Designing a minibinder for a bacterial cyclic nucleotide-binding domain

A tyrosine projects from a long helix of the target, a bacterial cyclic nucleotide-binding domain-containing protein, into a cluster of aromatic rings on a 76-residue minibinder. Every structure and binding outcome described here comes from computation, and none from measurement.

Target sequence: MTAPKGFHSSDLFSKLTVDEIKRLDEVSFTKDFAEGESVFEFNQACSHLYMLMEGTVHLMLPSGDGQFDFAFAKVAKNEIFGLSSLMKSPRYTAAARSMTSSRVLMIEADPLIKILEQNQVVGFDIINAVSRIYYHRYLSMLRKLKDIVDHALEIE

Starting binder: MKNFKYLKEAIEILEGEKFEKLYKKISENRSDGKYDFFELFEYIPEIINSPDEEEAEKILKKLKEKFEKLLKEFGI

In silico complex, binder last:
């Protein structure tokens, strides 16, 4: 028995047809990540959209020395991440790290985009919802960065 | 050190009122122009990882140019 694919765990895909869900199933799988393992790296070519099923994942910005020392978001259970993949961005703009043993649903981005483009009404709504999450998540990151930058400039 | 002044300026652009207005207009549009908008966020890690001030300033200039182009395109 493969692990259940939790598309119904999120309202995001709730309006897709049975056929569309079947097509997503064909290009999706779950994967277990060990504590400390990267789900994806900063600047890695986009390949998948992810959804956290169990465990803990943090989103991080790279440091200048290539070490990730700035976590700016914690992914909640049933939340999507790796959103750059749906924005047609070539690369992830953050890193994602499994902080505990975690189970993640991985959905191939290109087929997902095609399904959404073919269902223009529902697909448009889904892309807008993802865009809103991405926008607000990035603004939250920027505010955290601004605090760090302001402190560094004040000290200098 | 770490190009903080250029990073600060980039952050202020992406938190600014014009940037928010641009996002709202793009959200109303059914076109694929969303990638061009979200590409603006990609400049932040590029500035962070710049080896020196010259590269950081160059990246900030690219961000400003793309931002102004998008503002013009959407009438802001």
């Amino acid at each position: 028995m493969t692990a259940p694919k939790g598309f119904h765990s999120s309202d995001l895909f709730s309006k897709l047809t049975v056929d569309e869900i079947k097509r997503l199933d064909e290009v999706s799988f779950t994967k277990d990540f060990a504590e400390g393992e990267s789900v994806f790296e900063f600047n890695q070519a986009c390949s998948h959209l992810y959804m956290l099923m169990e465990g803990t994942v943090h989103l991080m910005l790279p440091s200048g020395d290539g070490q990730f020392d700035f976590a700016f978001a914690k992914v909640a259970k049933n939340e999507i991440f790796g959103l750059s993949s749906l924005m047609k961005s070539p690369r992830y703009t953050a890193a994602a790290r499994s902080m505990t043993s975690s189970r993640v649903l991985m959905i191939e981005a290109d087929p997902l985009i095609k399904i959404l483009e073919q269902n223009q009404v529902v697909g448009f709504d889904i892309i807008n919802a993802v865009s809103r999450i991405y926008y607000h998540r990035y603004l939250s990151m920027l505010r955290k960065l601004k605090d760090i930058v302001d402190h560094a400039l004040e000290i200098e | 050190m770490k190009n903080f002044k250029y990073l600060k300026e980039a952050i202020e652009i992406l938190e600014g009122e014009k940037f928010e207005k641009l996002y709202k207009k793009i959200s109303e549009n059914r076109s694929d122009g969303k990638y061009d908008f979200f590409e603006l966020f990609e400049y932040i890690p590029e500035i962070i990882n710049s080896p020196d001030e010259e590269e950081a300033e160059k990246i900030l200039k690219k961000l400003k140019e793309k931002f102004e182009k998008l503002l013009k395109e959407f009438g802001i």

That tyrosine is target Y135, surrounded by binder F19, Y23, F37, F38 and F41. The binder's first helix follows the target from L142 to L153, while its third reaches target loops around F42 and M87. Each round makes replacements in the baseline, the best binder so far.

1. What does E15L do in the first helix? Prediction: it is expected to enhance affinity. The glutamate rests against target L142 and forms a salt bridge with K146; leucine gives up the bridge and lies against target L142 and R143. This partly nonpolar patch may suit an uncharged side chain better. E15L joins the baseline.

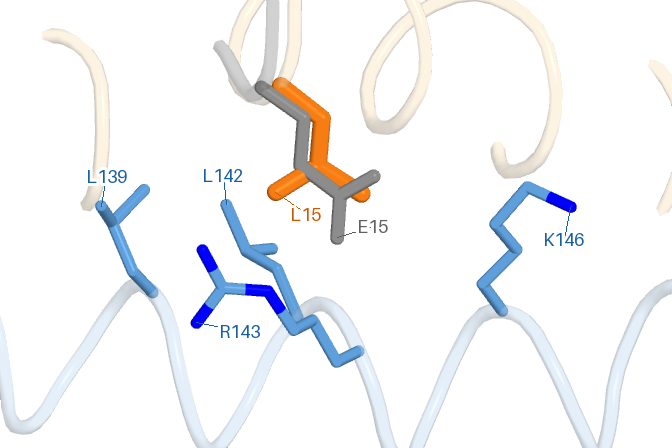
E15L beside target L142, R143 and K146, with the old side chain gray, the new one orange and target residues blue. Throughout, dashed lines are the polar contacts of just the one model drawn; the discussion ignores those that don't recur across predictions.

2. How does F37M fare in the third helix? Prediction: predicted affinity decreases sharply, and F37 stays. Its ring meets target Y135, whereas methionine only grazes target S131. The binder shifts, making new contacts with target L139 and K146 but losing hydrogen bonds to N128 and S89. The rigid ring probably helps seat the helix.

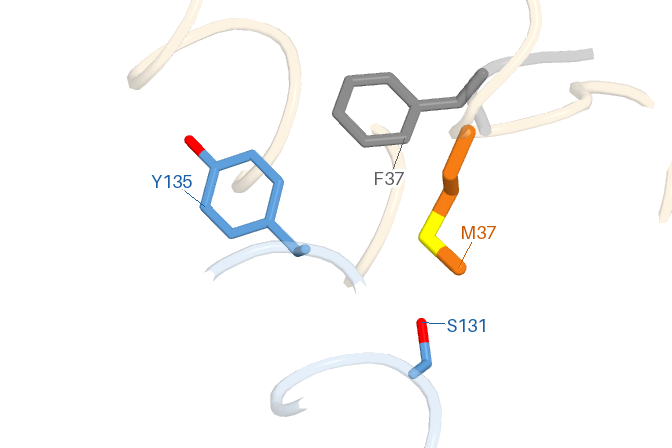
F37M with target S131 and Y135.

3. What about F41M, one turn along? Prediction: it is predicted to be tolerated, without displacing the baseline. Methionine keeps the ring's contacts with target Y134, Y135 and Y138, loses L142, and adds a backbone hydrogen bond to Y138. Binder F38 also loses touch with target Y135. A flexible hydrophobic chain seems able to fill this space.

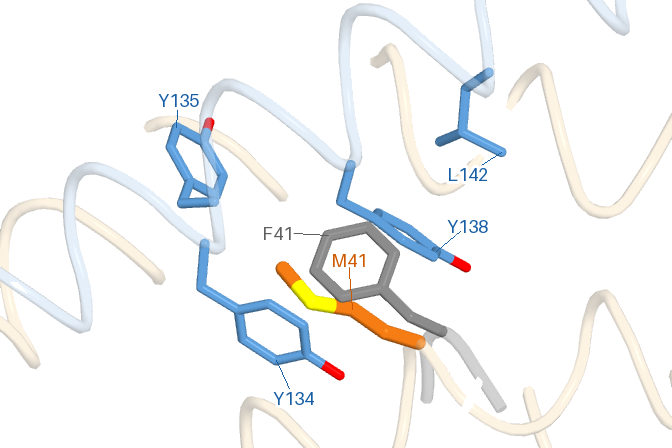
F41M with target Y134, Y135, Y138 and L142.

4. What follows from R30E/I44R/I48F? Prediction: the set is predicted to be severely damaging and is dropped. In the baseline, loop residue R30 touches target F124, while I44 and I48 in the third helix touch target L142 and S63. The variant cannot be placed reliably. Putting a charge beside a leucine may be costly, but no replacement can be blamed individually.

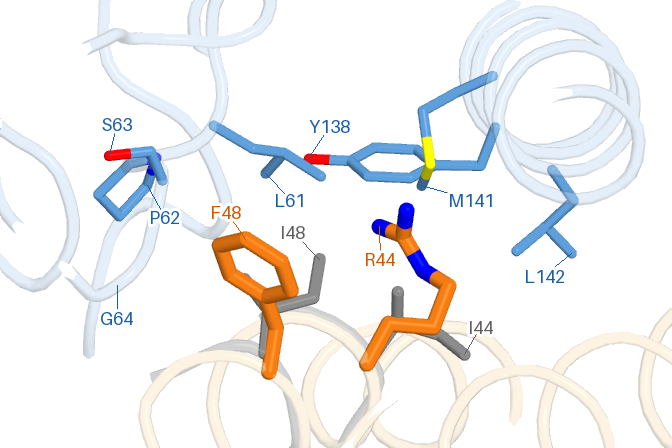
I44R/I48F, laid onto the baseline pose, near target L61, S63, Y138 and L142.

5. Does N49H, at the end of the third helix, change anything? Prediction: predicted affinity is about level, so the baseline stands. Asparagine only skims the nearby target loops. The larger histidine settles against target F42 and G64 and hydrogen-bonds to the backbone of P62, yet this closer fit brings no clear benefit.

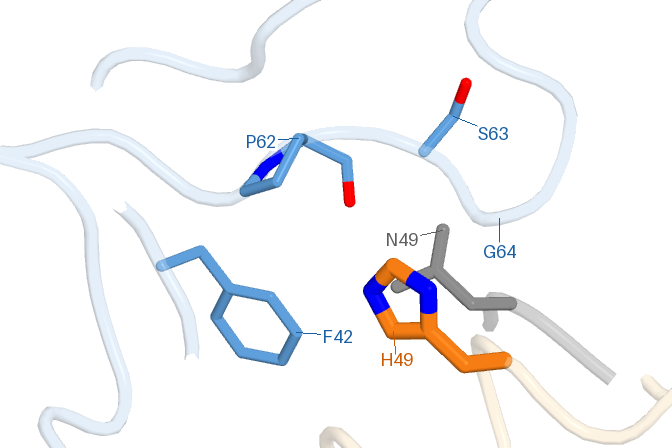
N49H with target F42, P62, S63 and G64.

6. What does the charge reversal K24E do in the second helix? Prediction: it is expected to leave affinity much the same, and is not kept. Neither side chain holds a lasting contact with the target, which probably explains the indifference. Elsewhere, the backbone of binder F41 gains a hydrogen bond to target Y138.

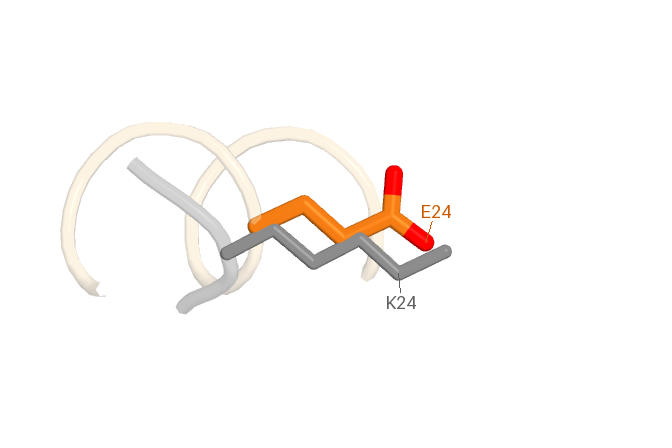
K24E, with no target residue close enough to draw.

7. How does K8R/K34I/N49H compare? Prediction: predicted affinity increases, and all three enter the baseline. In the first helix, arginine keeps lysine's contacts with target V149 and L153 but not its salt bridge to D150. In the third, K34I trades a hydrogen bond to target N128 for a faint touch on S131. Binder H49 again nestles against target F42, P62 and G64, with the bond to the P62 backbone. Since N49H alone is neutral, the other replacements or the combination presumably matter, though the contacts do not show how.

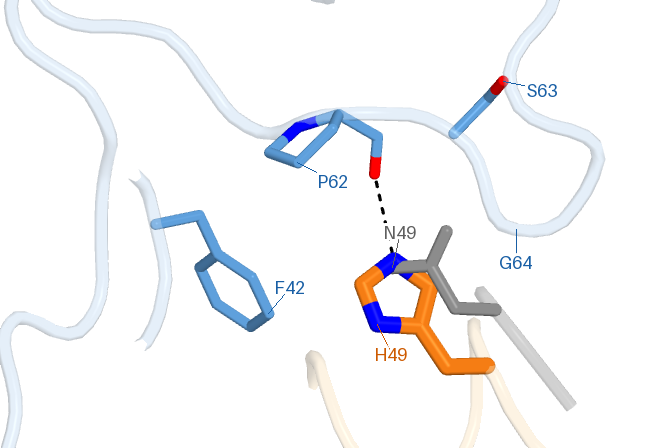
N49H among target F42, P62, S63 and G64.

8. What comes of S27L/I48V/S50A? Prediction: the set is predicted to be tolerated, leaving the baseline unchanged. In the second helix, S27L turns a hydrogen bond with target N128 into packing, while binder Y23 gains hydrogen bonds to target S131, perhaps in compensation. I48V moves a contact from target L61 to S63. Binder loop position 50 has no stable partner either way.

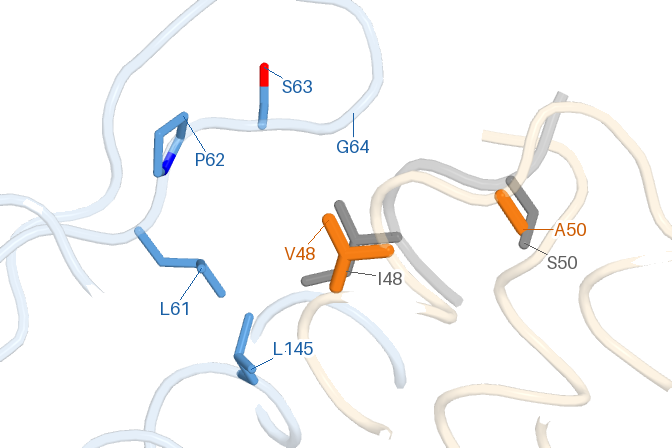
I48V/S50A near target L61, S63 and L145.

9. Does F4L matter at the start of the first helix? Prediction: predicted affinity hardly moves, and F4 remains. Leucine preserves the ring's contacts with target V149 and L153, losing A152. This aliphatic patch apparently does not require an aromatic partner.

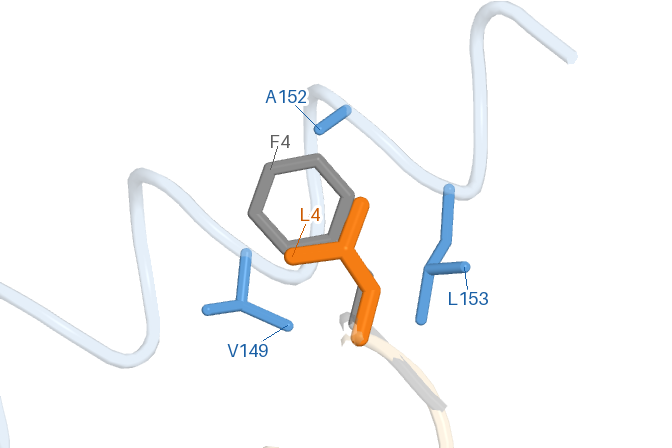
F4L with target V149, A152 and L153.

10. What happens with P45I, within the third helix? Prediction: it is expected to be neutral for affinity, so proline stays. Both nonpolar residues lean on target F42. Binder I48 gains target L145, while binder H49 gains target S63 and loses its hydrogen bond to P62, changes that may offset one another.

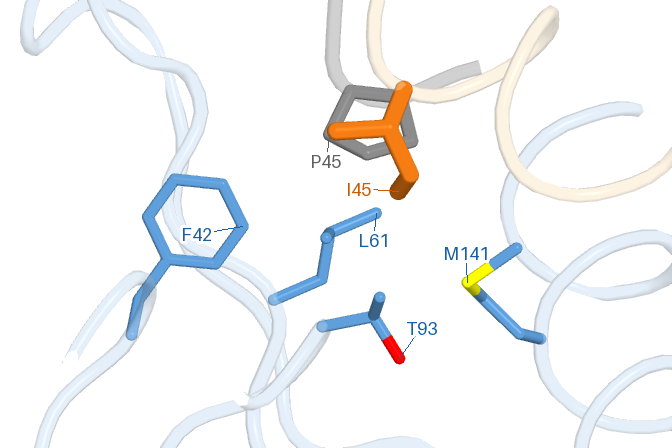
P45I with target F42, L61, T93 and M141.

11. How does L7F/R30Y/F38E fare? Prediction: predicted affinity is far lower, and the set is discarded. Beforehand, binder L7 meets target V149, binder R30 touches target F124 and pairs with D125, and binder F38 sits among target M87, S131, Y134 and Y135. Afterwards, no dependable arrangement emerges. Burying a carboxylate in that largely hydrophobic pocket is a plausible cause, but F38E is not tested alone.

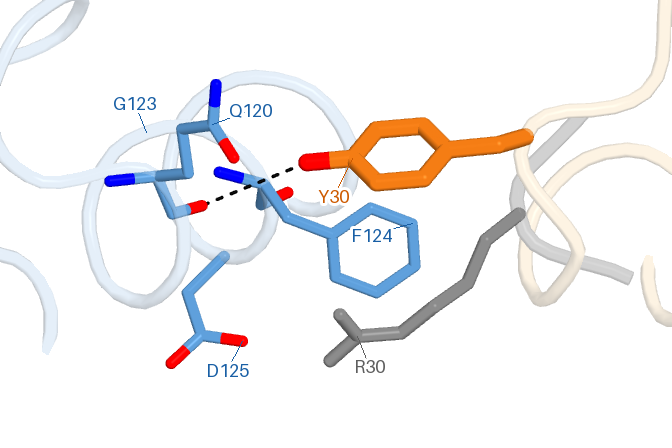
R30Y near target F124 and D125.

12. What is the effect of R30K/P45I/H49F? Prediction: predicted affinity is comparable, and the baseline holds. Lysine retains the salt bridge to target D125 but loses F124, and isoleucine takes proline's place against target F42. Phenylalanine meets target F42 and S63 without histidine's hydrogen bond to P62, suggesting that bond is dispensable.

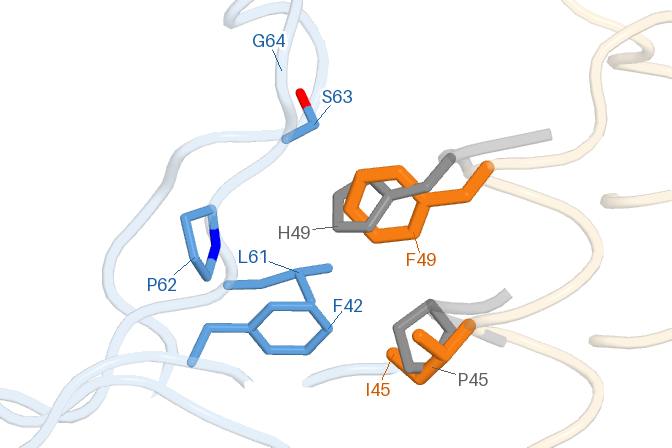
H49F/P45I with target F42, P62 and S63.

13. What does S27L do by itself? Prediction: it is predicted to be tolerated, but is not adopted. Leucine lacks serine's hydroxyl, so the hydrogen bond to target N128 gives way to glancing contact with N128 and S131. Binder Y23 again bonds to target S131, possibly balancing the loss.

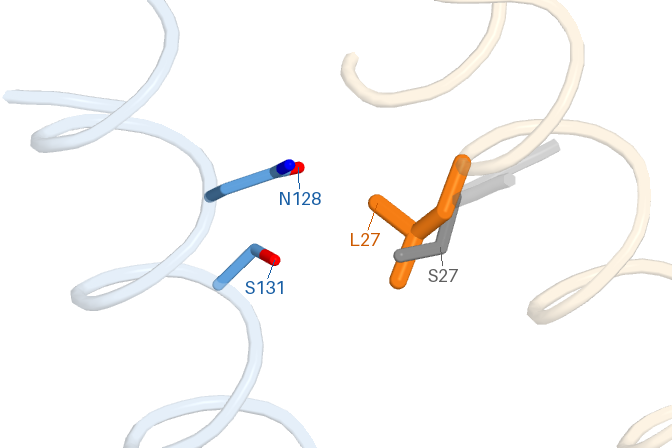
S27L with target N128 and S131.

14. Where does F4P/Y23F/I44V lead? Prediction: predicted affinity stays similar, and nothing carries forward. Proline keeps only target L153 from the old ring's contacts, though binder M1 now covers target V149. Y23F retains target Y135 and adds S131 and R132, while the smaller valine still reaches target L142. Nonpolar coverage seems broadly preserved.

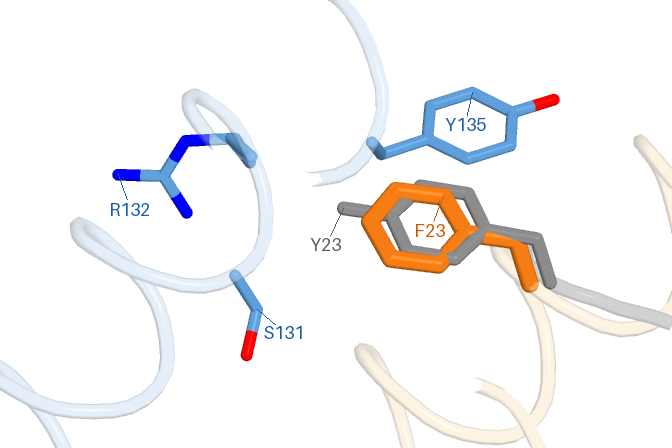
Y23F with target S131, R132 and Y135.

15. What about F4Y/L15A/E42D? Prediction: together they are predicted to be tolerated, and the baseline is retained. Tyrosine adds target F68 to the ring's contacts, and binder L7 and I48 reach it too. Alanine largely withdraws from target L142 and R143, and the shorter aspartate loses glutamate's hydrogen bond to target S89. Gains may cancel losses, or removing glutamate at binder position 15 may matter more than adding leucine's bulk.

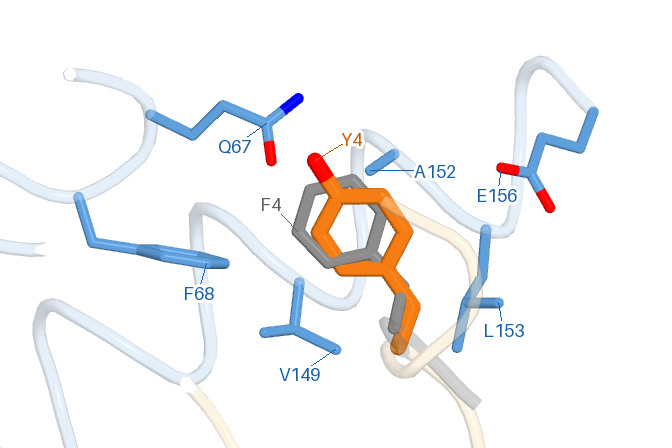
F4Y with target F68, V149, A152 and L153.

16. Does I34M make a difference? Prediction: it is expected neither to enhance nor to reduce affinity appreciably, so I34 stays. Isoleucine brushes target S131, and methionine brushes both N128 and S131. Such light contact probably does little to distinguish these hydrophobic chains.

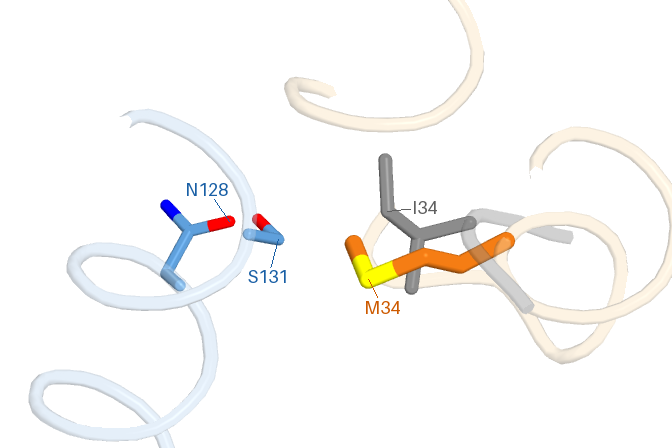
I34M with target N128 and S131.

17. How does L14K/F19L/Y35E, with a replacement in each helix, compare? Prediction: it is expected to reduce affinity greatly and is rejected. Lysine keeps leucine's contact with target L142 and adds a hydrogen bond to Y138. However, F19L nearly lets go of target Y135, and Y35E loses target M87 while keeping K88. Lost aromatic packing or new charge beside nonpolar residues could be responsible; the round does not separate them.

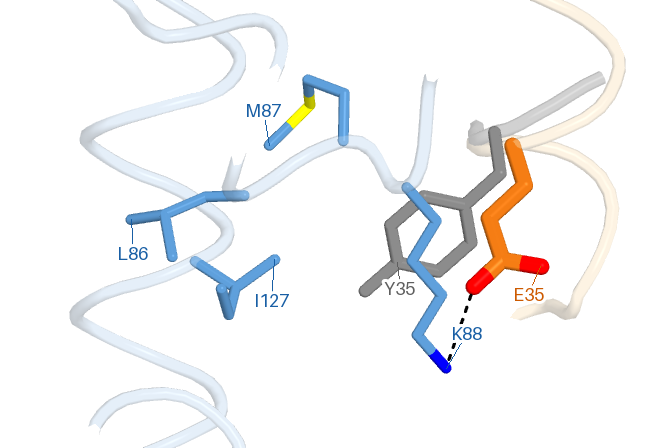
Y35E with target L86, M87, K88 and I127.

The best design overall comes from round 7 and carries K8R/E15L/K34I/N49H. Its predicted affinity is higher than the starting binder's, and its interface is modelled with confidence.

Final binder: MKNFKYLREAIEILLGEKFEKLYKKISENRSDGIYDFFELFEYIPEIIHSPDEEEAEKILKKLKEKFEKLLKEFGI

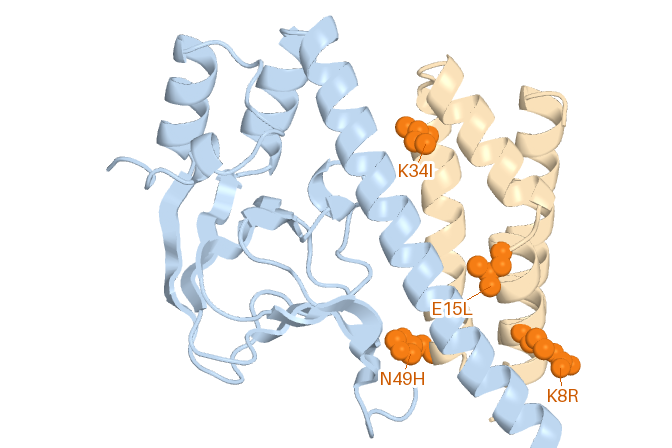
The final complex, with the target pale blue, the binder pale orange and side chains that differ from the start as orange spheres.

The predictions favor an aromatic core around target Y135. The evidence is clearest for binder F37; support for F19, F38 and nearby Y35 comes only from combined replacements. Binder position 41 accepts phenylalanine or methionine. Along target L142 to L153, the favored design presents hydrophobic side chains at binder positions 7, 11, 14 and 44, and leucine rather than glutamate at 15.

The binder's edges appear more permissive. Positions 4, 34, 45 and 48 accept different nonpolar residues, 27 and 49 can do without their hydrogen bonds, and either arginine or lysine at 30 pairs with target D125. The predictions argue against removing the ring at binder position 37 and, less certainly, against placing charge at its packing positions 14, 35, 38 and 44.